# Nanobody substitutions against a Lachnospiraceae anti-sigma factor antagonist

Target, an anti-sigma factor antagonist from Lachnospiraceae: MKHAIYEVVDDRLVVHLPGEVDDHSSGRIQEETEKYLQGGGIRYMIFDFTNTSFMDSSGIGVLLGRYKRMKQLGGNVAVFGEDNRIKRILNISGIYQIMESLTK

Starting nanobody (numbered sequentially, like the target): QVQLVESGGALVQPGGSLRLSCAASGFSVSNSLPRWYRQAPGKEREWVAGMFVDPSRKSYEDSVKGRFTISRDDARNTVYLQMNSLKPEDTAVYYCNVFRRDFYWGQGTQVTVSS

Nothing was tested at the bench: all structures and effects on binding are a model's predictions.

## Step 1: F52→Q

F52→Q in CDR2 made the nanobody a poorer predicted binder, and the starting design remained the current lead. The phenylalanine had rested against target I5, E7 and H16. The variant could not be placed reliably, but a polar amide probably replaced that broad ring surface badly.

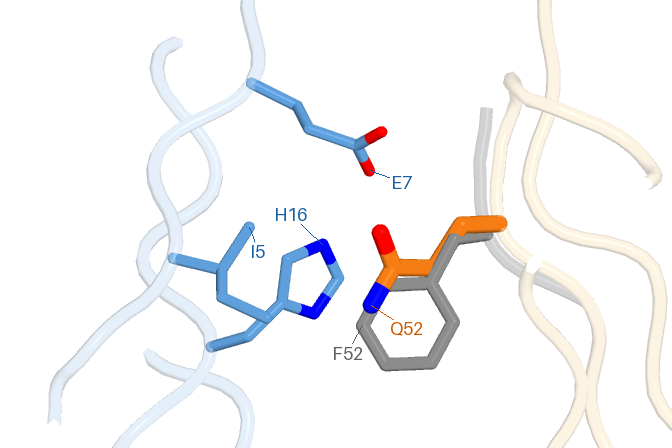
F52→Q overlaid on the earlier pose near target I5, E7 and H16, with the old side chain gray, the new one orange and target residues blue. The close-ups each come from a single predicted structure, whose polar contacts are dashed; only those that persist from model to model count as bonds in the text.

## Step 2: N31→D

Predicted affinity decreased with N31→D in CDR1, which was dropped. The asparagine had hydrogen-bonded to target D10. No dependable pose emerged, though a negative charge beside that acidic residue would plausibly be repelled.

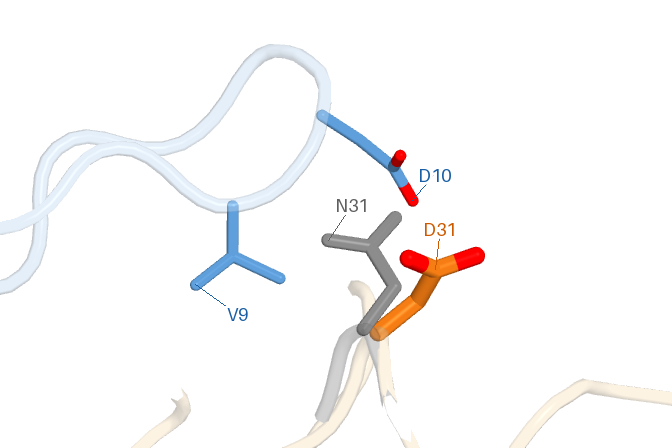
N31→D overlaid on the earlier pose, with target V9 and D10.

## Step 3: S59→T and F99→V

Together, S59→T in CDR2 and F99→V in CDR3 gave a far better predicted binder, which became the current lead. S59 had grazed target N51, and T59 lightly touched both T50 and N51. F99 had lain against target R12, whereas the smaller V99 met hydrophobic F80 and L102.

Elsewhere, binder N31 and V53 gained contact with target V9, and N31 made a backbone hydrogen bond to R12. Binder L33 left target H16, and the salt bridges from binder R35 to D48 and binder R100 to D10 disappeared. A closer overall fit may have outweighed those losses, but neither substitution could be credited alone.

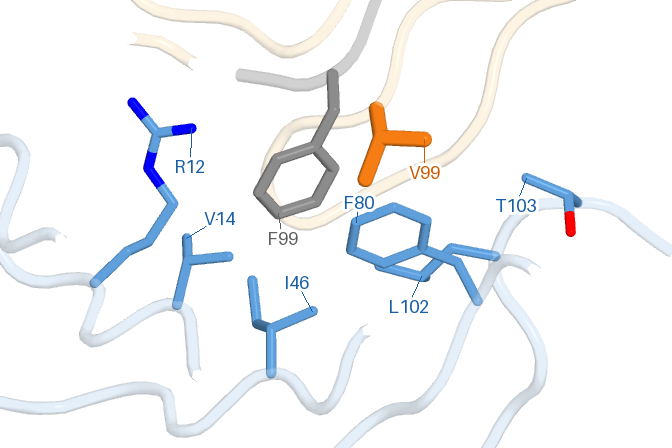
F99→V with target R12, V14, I46, F80, L102 and T103.

## Step 4: R100→G

R100→G in CDR3 sharply decreased predicted affinity and was rejected. The arginine had only brushed target R12, I46 and L102, and glycine stayed near R12 and L102. Binder L33 gained target H16 and F80, while binder N31 lost V9 and binder R101 lost its packing against R12. Since the arginine's own contacts were so light, the cost may have come from a more flexible loop that unsettled its neighbours.

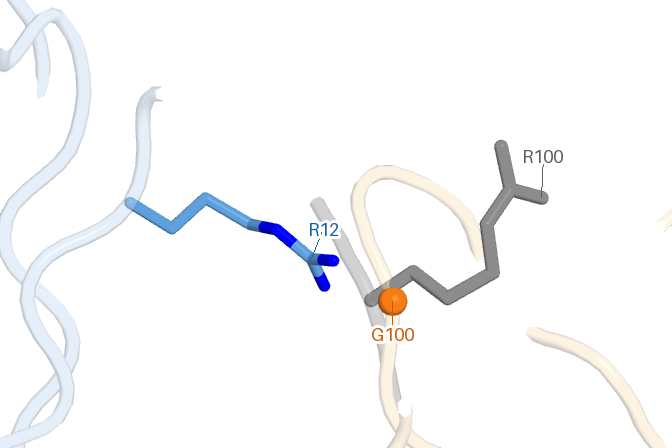
R100→G beside target R12.

## Step 5: N31→G and R57→V

Combining N31→G in CDR1 with R57→V in CDR2 produced a much poorer predicted binder, so the current lead stood. N31 had contacted target V9 and made a backbone hydrogen bond to R12, while R57 had leaned on target I5. Shortening both side chains may have removed useful surface, but the variant's placement was uncertain and the two effects were inseparable.

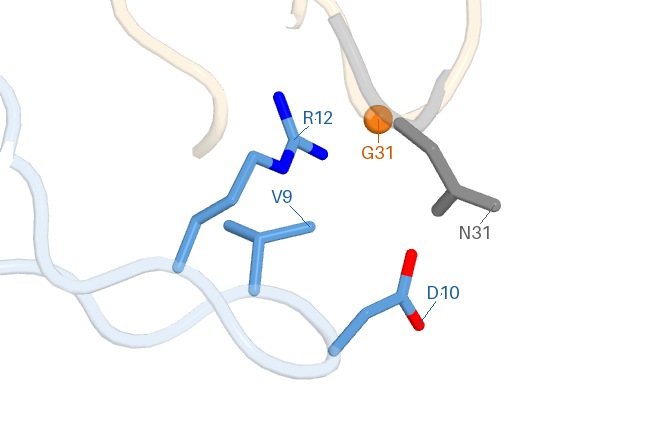
N31→G with target V9, D10 and R12.

## Step 6: S32→D and V99→S

Predicted affinity fell steeply with S32→D in CDR1 plus V99→S in CDR3, and neither was kept. S32 had only skimmed target R12, and V99 had sat against F80 and L102. The model found no convincing arrangement for the variant. A hydroxyl would be expected to suit that hydrophobic patch poorly, although the new aspartate could also have been responsible.

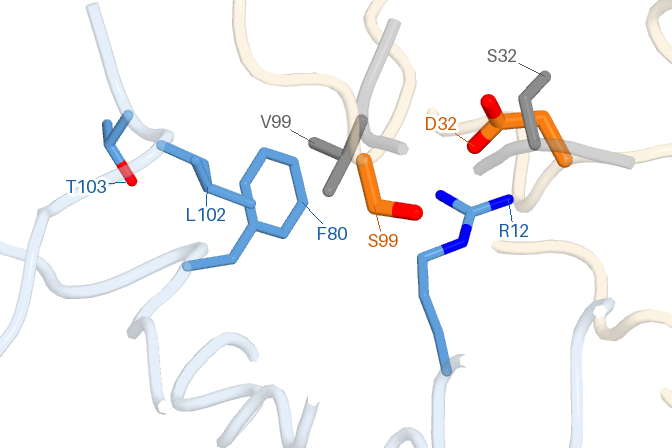
V99→S and S32→D with target R12, F80, L102 and T103.

## Step 7: N97→F

The variant with N97→F, at the base of CDR3, was a far poorer predicted binder and was discarded. The asparagine had made only glancing contact with target T103, and no reliable complex was obtained with phenylalanine. The ring may have lacked room, but the contacts did not settle this.

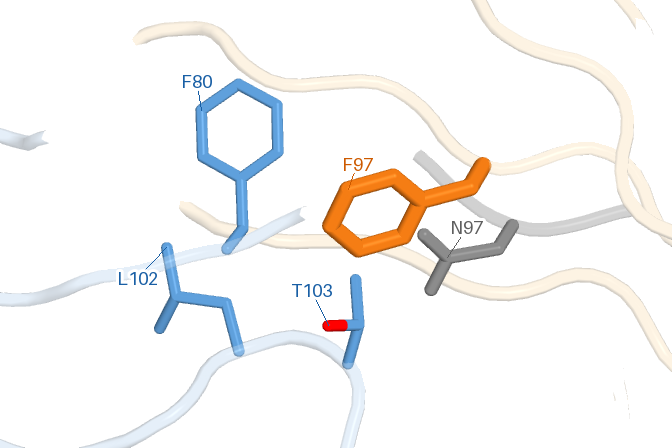
N97→F with target F80, L102 and T103.

## Step 8: R35→L

R35→L in CDR1 caused a large decrease in predicted affinity, leaving the current lead unchanged. The arginine had hydrogen-bonded to target T50 while lying against F80. The variant's pose was unresolved. Leucine is shorter and has no polar tip, so it probably could not serve both partners.

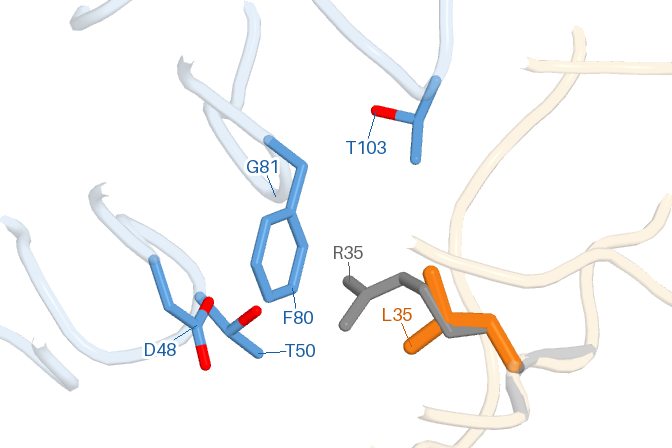
R35→L overlaid on the earlier pose, with target D48, T50, F80, G81 and T103.

## Step 9: L33→W

With L33→W in CDR1, the nanobody was a much poorer predicted binder, and leucine was retained. L33 had touched target V14. Tryptophan kept that contact, reached V9 and H16, and hydrogen-bonded to E7 and H16, while binder R101 lost its packing against target R12. The added contacts did not explain the outcome; perhaps the bulky ring disturbed the fit elsewhere.

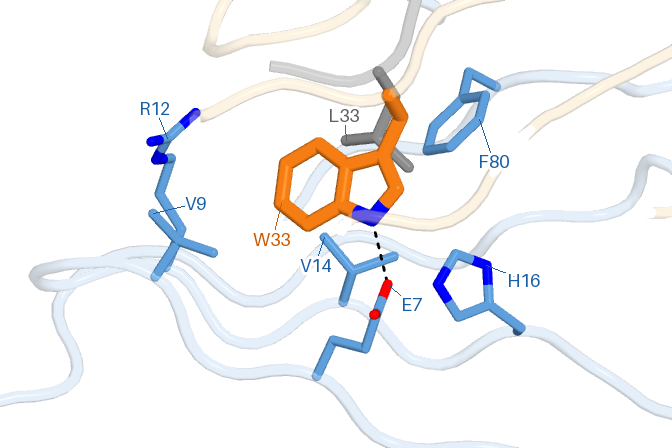
L33→W with target E7, V9, R12, V14, H16 and F80.

## Step 10: F52→L

Predicted affinity decreased greatly on making F52→L in CDR2, so it was set aside. The phenylalanine had covered target I5, E7 and H16, and the leucine variant had no trustworthy pose. Together with the glutamine result, this suggested that the site needed a flat aromatic face, with hydrophobicity alone being insufficient.

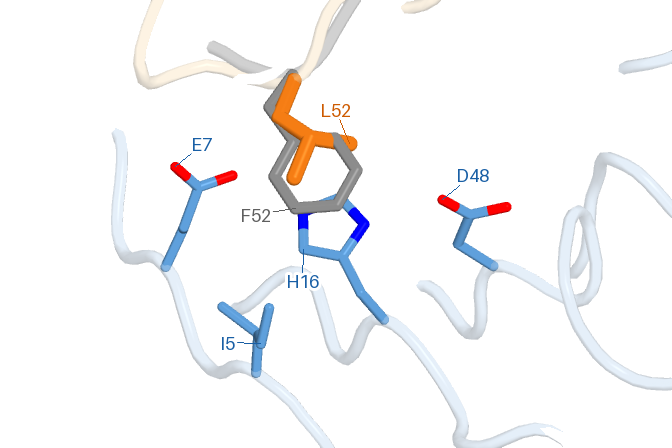
F52→L with target I5, E7, H16 and D48.

## Step 11: R101→L

A far poorer predicted binder resulted from R101→L in CDR3, which was not carried forward. In the current lead, the arginine had formed a salt bridge with target D11 and lain along R12 and Y44. Leucine preserved the R12 and Y44 contacts, and binder L33 gained target F80, but the salt bridge was gone. The missing charge was the likeliest cause.

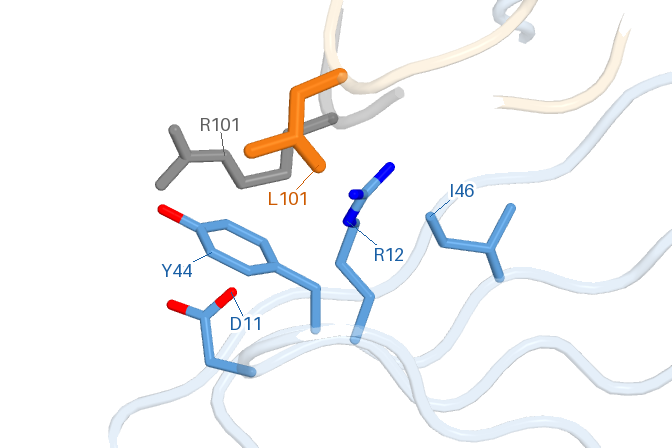
R101→L with target D11, R12, Y44 and I46.

## Step 12: N31→R

N31→R in CDR1 increased predicted affinity, and this variant became the current lead. Arginine retained the asparagine's contact with target V9 and its backbone hydrogen bond to R12, and added a salt bridge with D10. A long, positive side chain apparently complemented this acidic loop, consistent with the earlier decrease for aspartate.

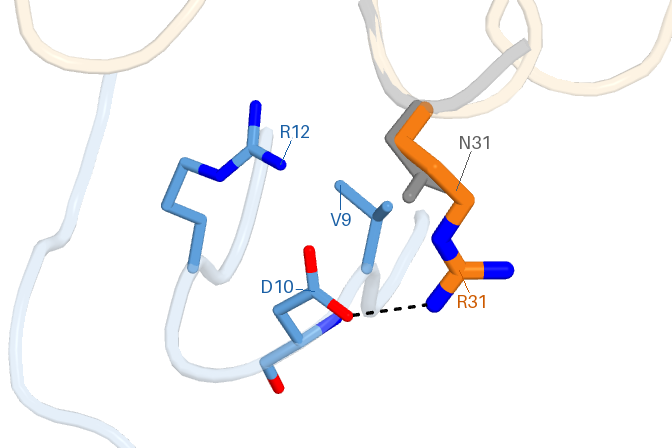
N31→R with target V9, D10 and R12.

## Step 13: F103→S

F103→S in CDR3 yielded a better predicted binder, which took over as the current lead. The phenylalanine had rested on target L102. Serine still touched that residue and also hydrogen-bonded to its backbone, while binder L33 gained contact with target F80. A small hydroxyl seemed to make better use of the exposed backbone than a ring could.

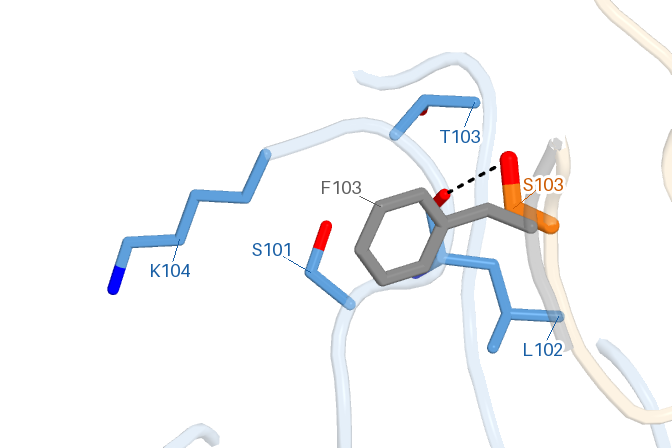
F103→S with target S101, L102, T103 and K104.

## Step 14: R35→T

Predicted affinity dropped heavily with R35→T in CDR1, so arginine stayed. Its hydrogen bond to target T50 and contact with F80 were at stake, and the variant could not be positioned with confidence. Threonine can form hydrogen bonds but, like leucine, probably lacked the necessary reach.

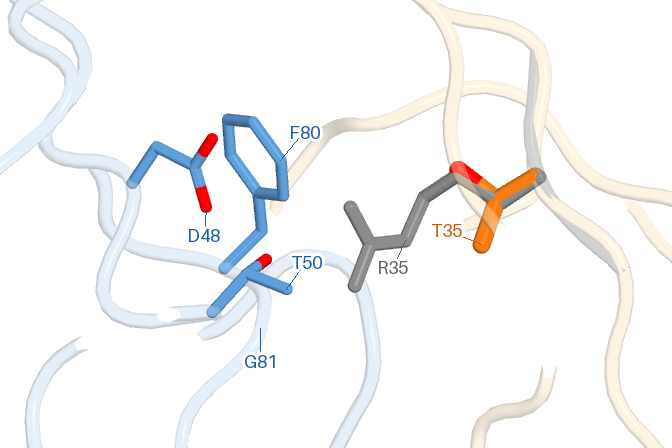
R35→T overlaid on the earlier pose, with target D48, T50, F80 and G81.

## Step 15: R31→W and V99→I

Pairing R31→W in CDR1 with V99→I in CDR3 made a much poorer predicted binder, and both were rejected. R31 had engaged target V9, D10 and R12, and V99 had contacted F80. No clear binding arrangement remained. Tryptophan could not supply the salt bridge to D10, and isoleucine may have crowded F80, but their shares of the loss were unknown.

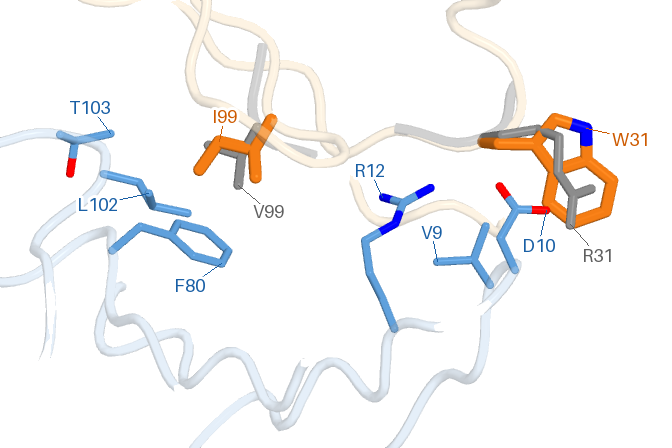
V99→I and R31→W with target V9, D10, R12, F80, L102 and T103.

## Step 16: T59→H

T59→H in CDR2 left predicted affinity essentially unchanged, and the current lead was kept. Threonine had only grazed target T50 and N51. Histidine sat against T50 and hydrogen-bonded to N51, and binder L33 regained target H16. These extra contacts brought no evident benefit, for reasons the structure did not reveal.

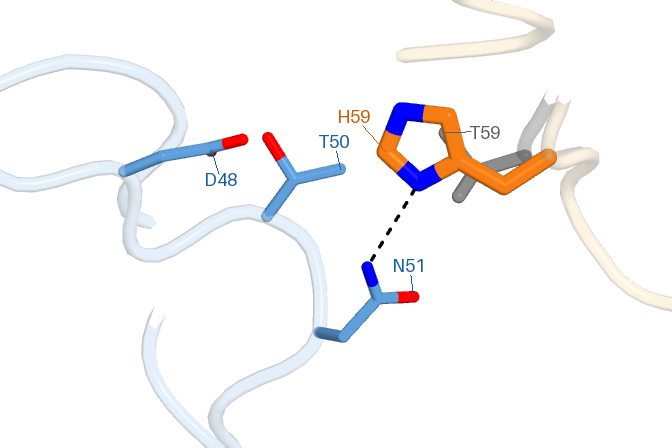
T59→H with target D48, T50 and N51.

## The final design

The best design came from step 13 and carried N31→R, S59→T, F99→V and F103→S. It was a far better predicted binder than the start, with a confidently modelled interface.

Final sequence: QVQLVESGGALVQPGGSLRLSCAASGFSVSRSLPRWYRQAPGKEREWVAGMFVDPSRKTYEDSVKGRFTISRDDARNTVYLQMNSLKPEDTAVYYCNVVRRDSYWGQGTQVTVSS

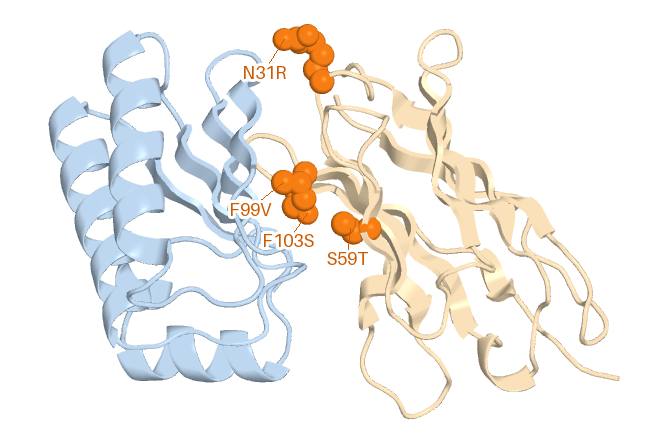
The final complex, with the target pale blue, the binder pale orange and side chains that differ from the start as orange spheres.

## What this target wants from a binder

The predictions favored an aromatic ring at binder position 52, over target I5, E7 and H16, beside backbone hydrogen bonds from binder V53 and D54 to E7. They favored arginine at binder 31 for target D10, at 35 to span T50 and F80, and at 101 by R12 and Y44, near acidic D11. Compact hydrophobic residues suited target V14 and F80: leucine at binder 33 and valine at 99, although the valine was never tested alone. Serine at binder 103 suited the backbone of target L102.

The predictions disfavored negative charge at binder 31, shorter side chains at 35, glutamine or leucine at 52, large rings at 33 or 97, glycine at 100 and leucine at 101. Extra contacts alone did not ensure higher predicted affinity.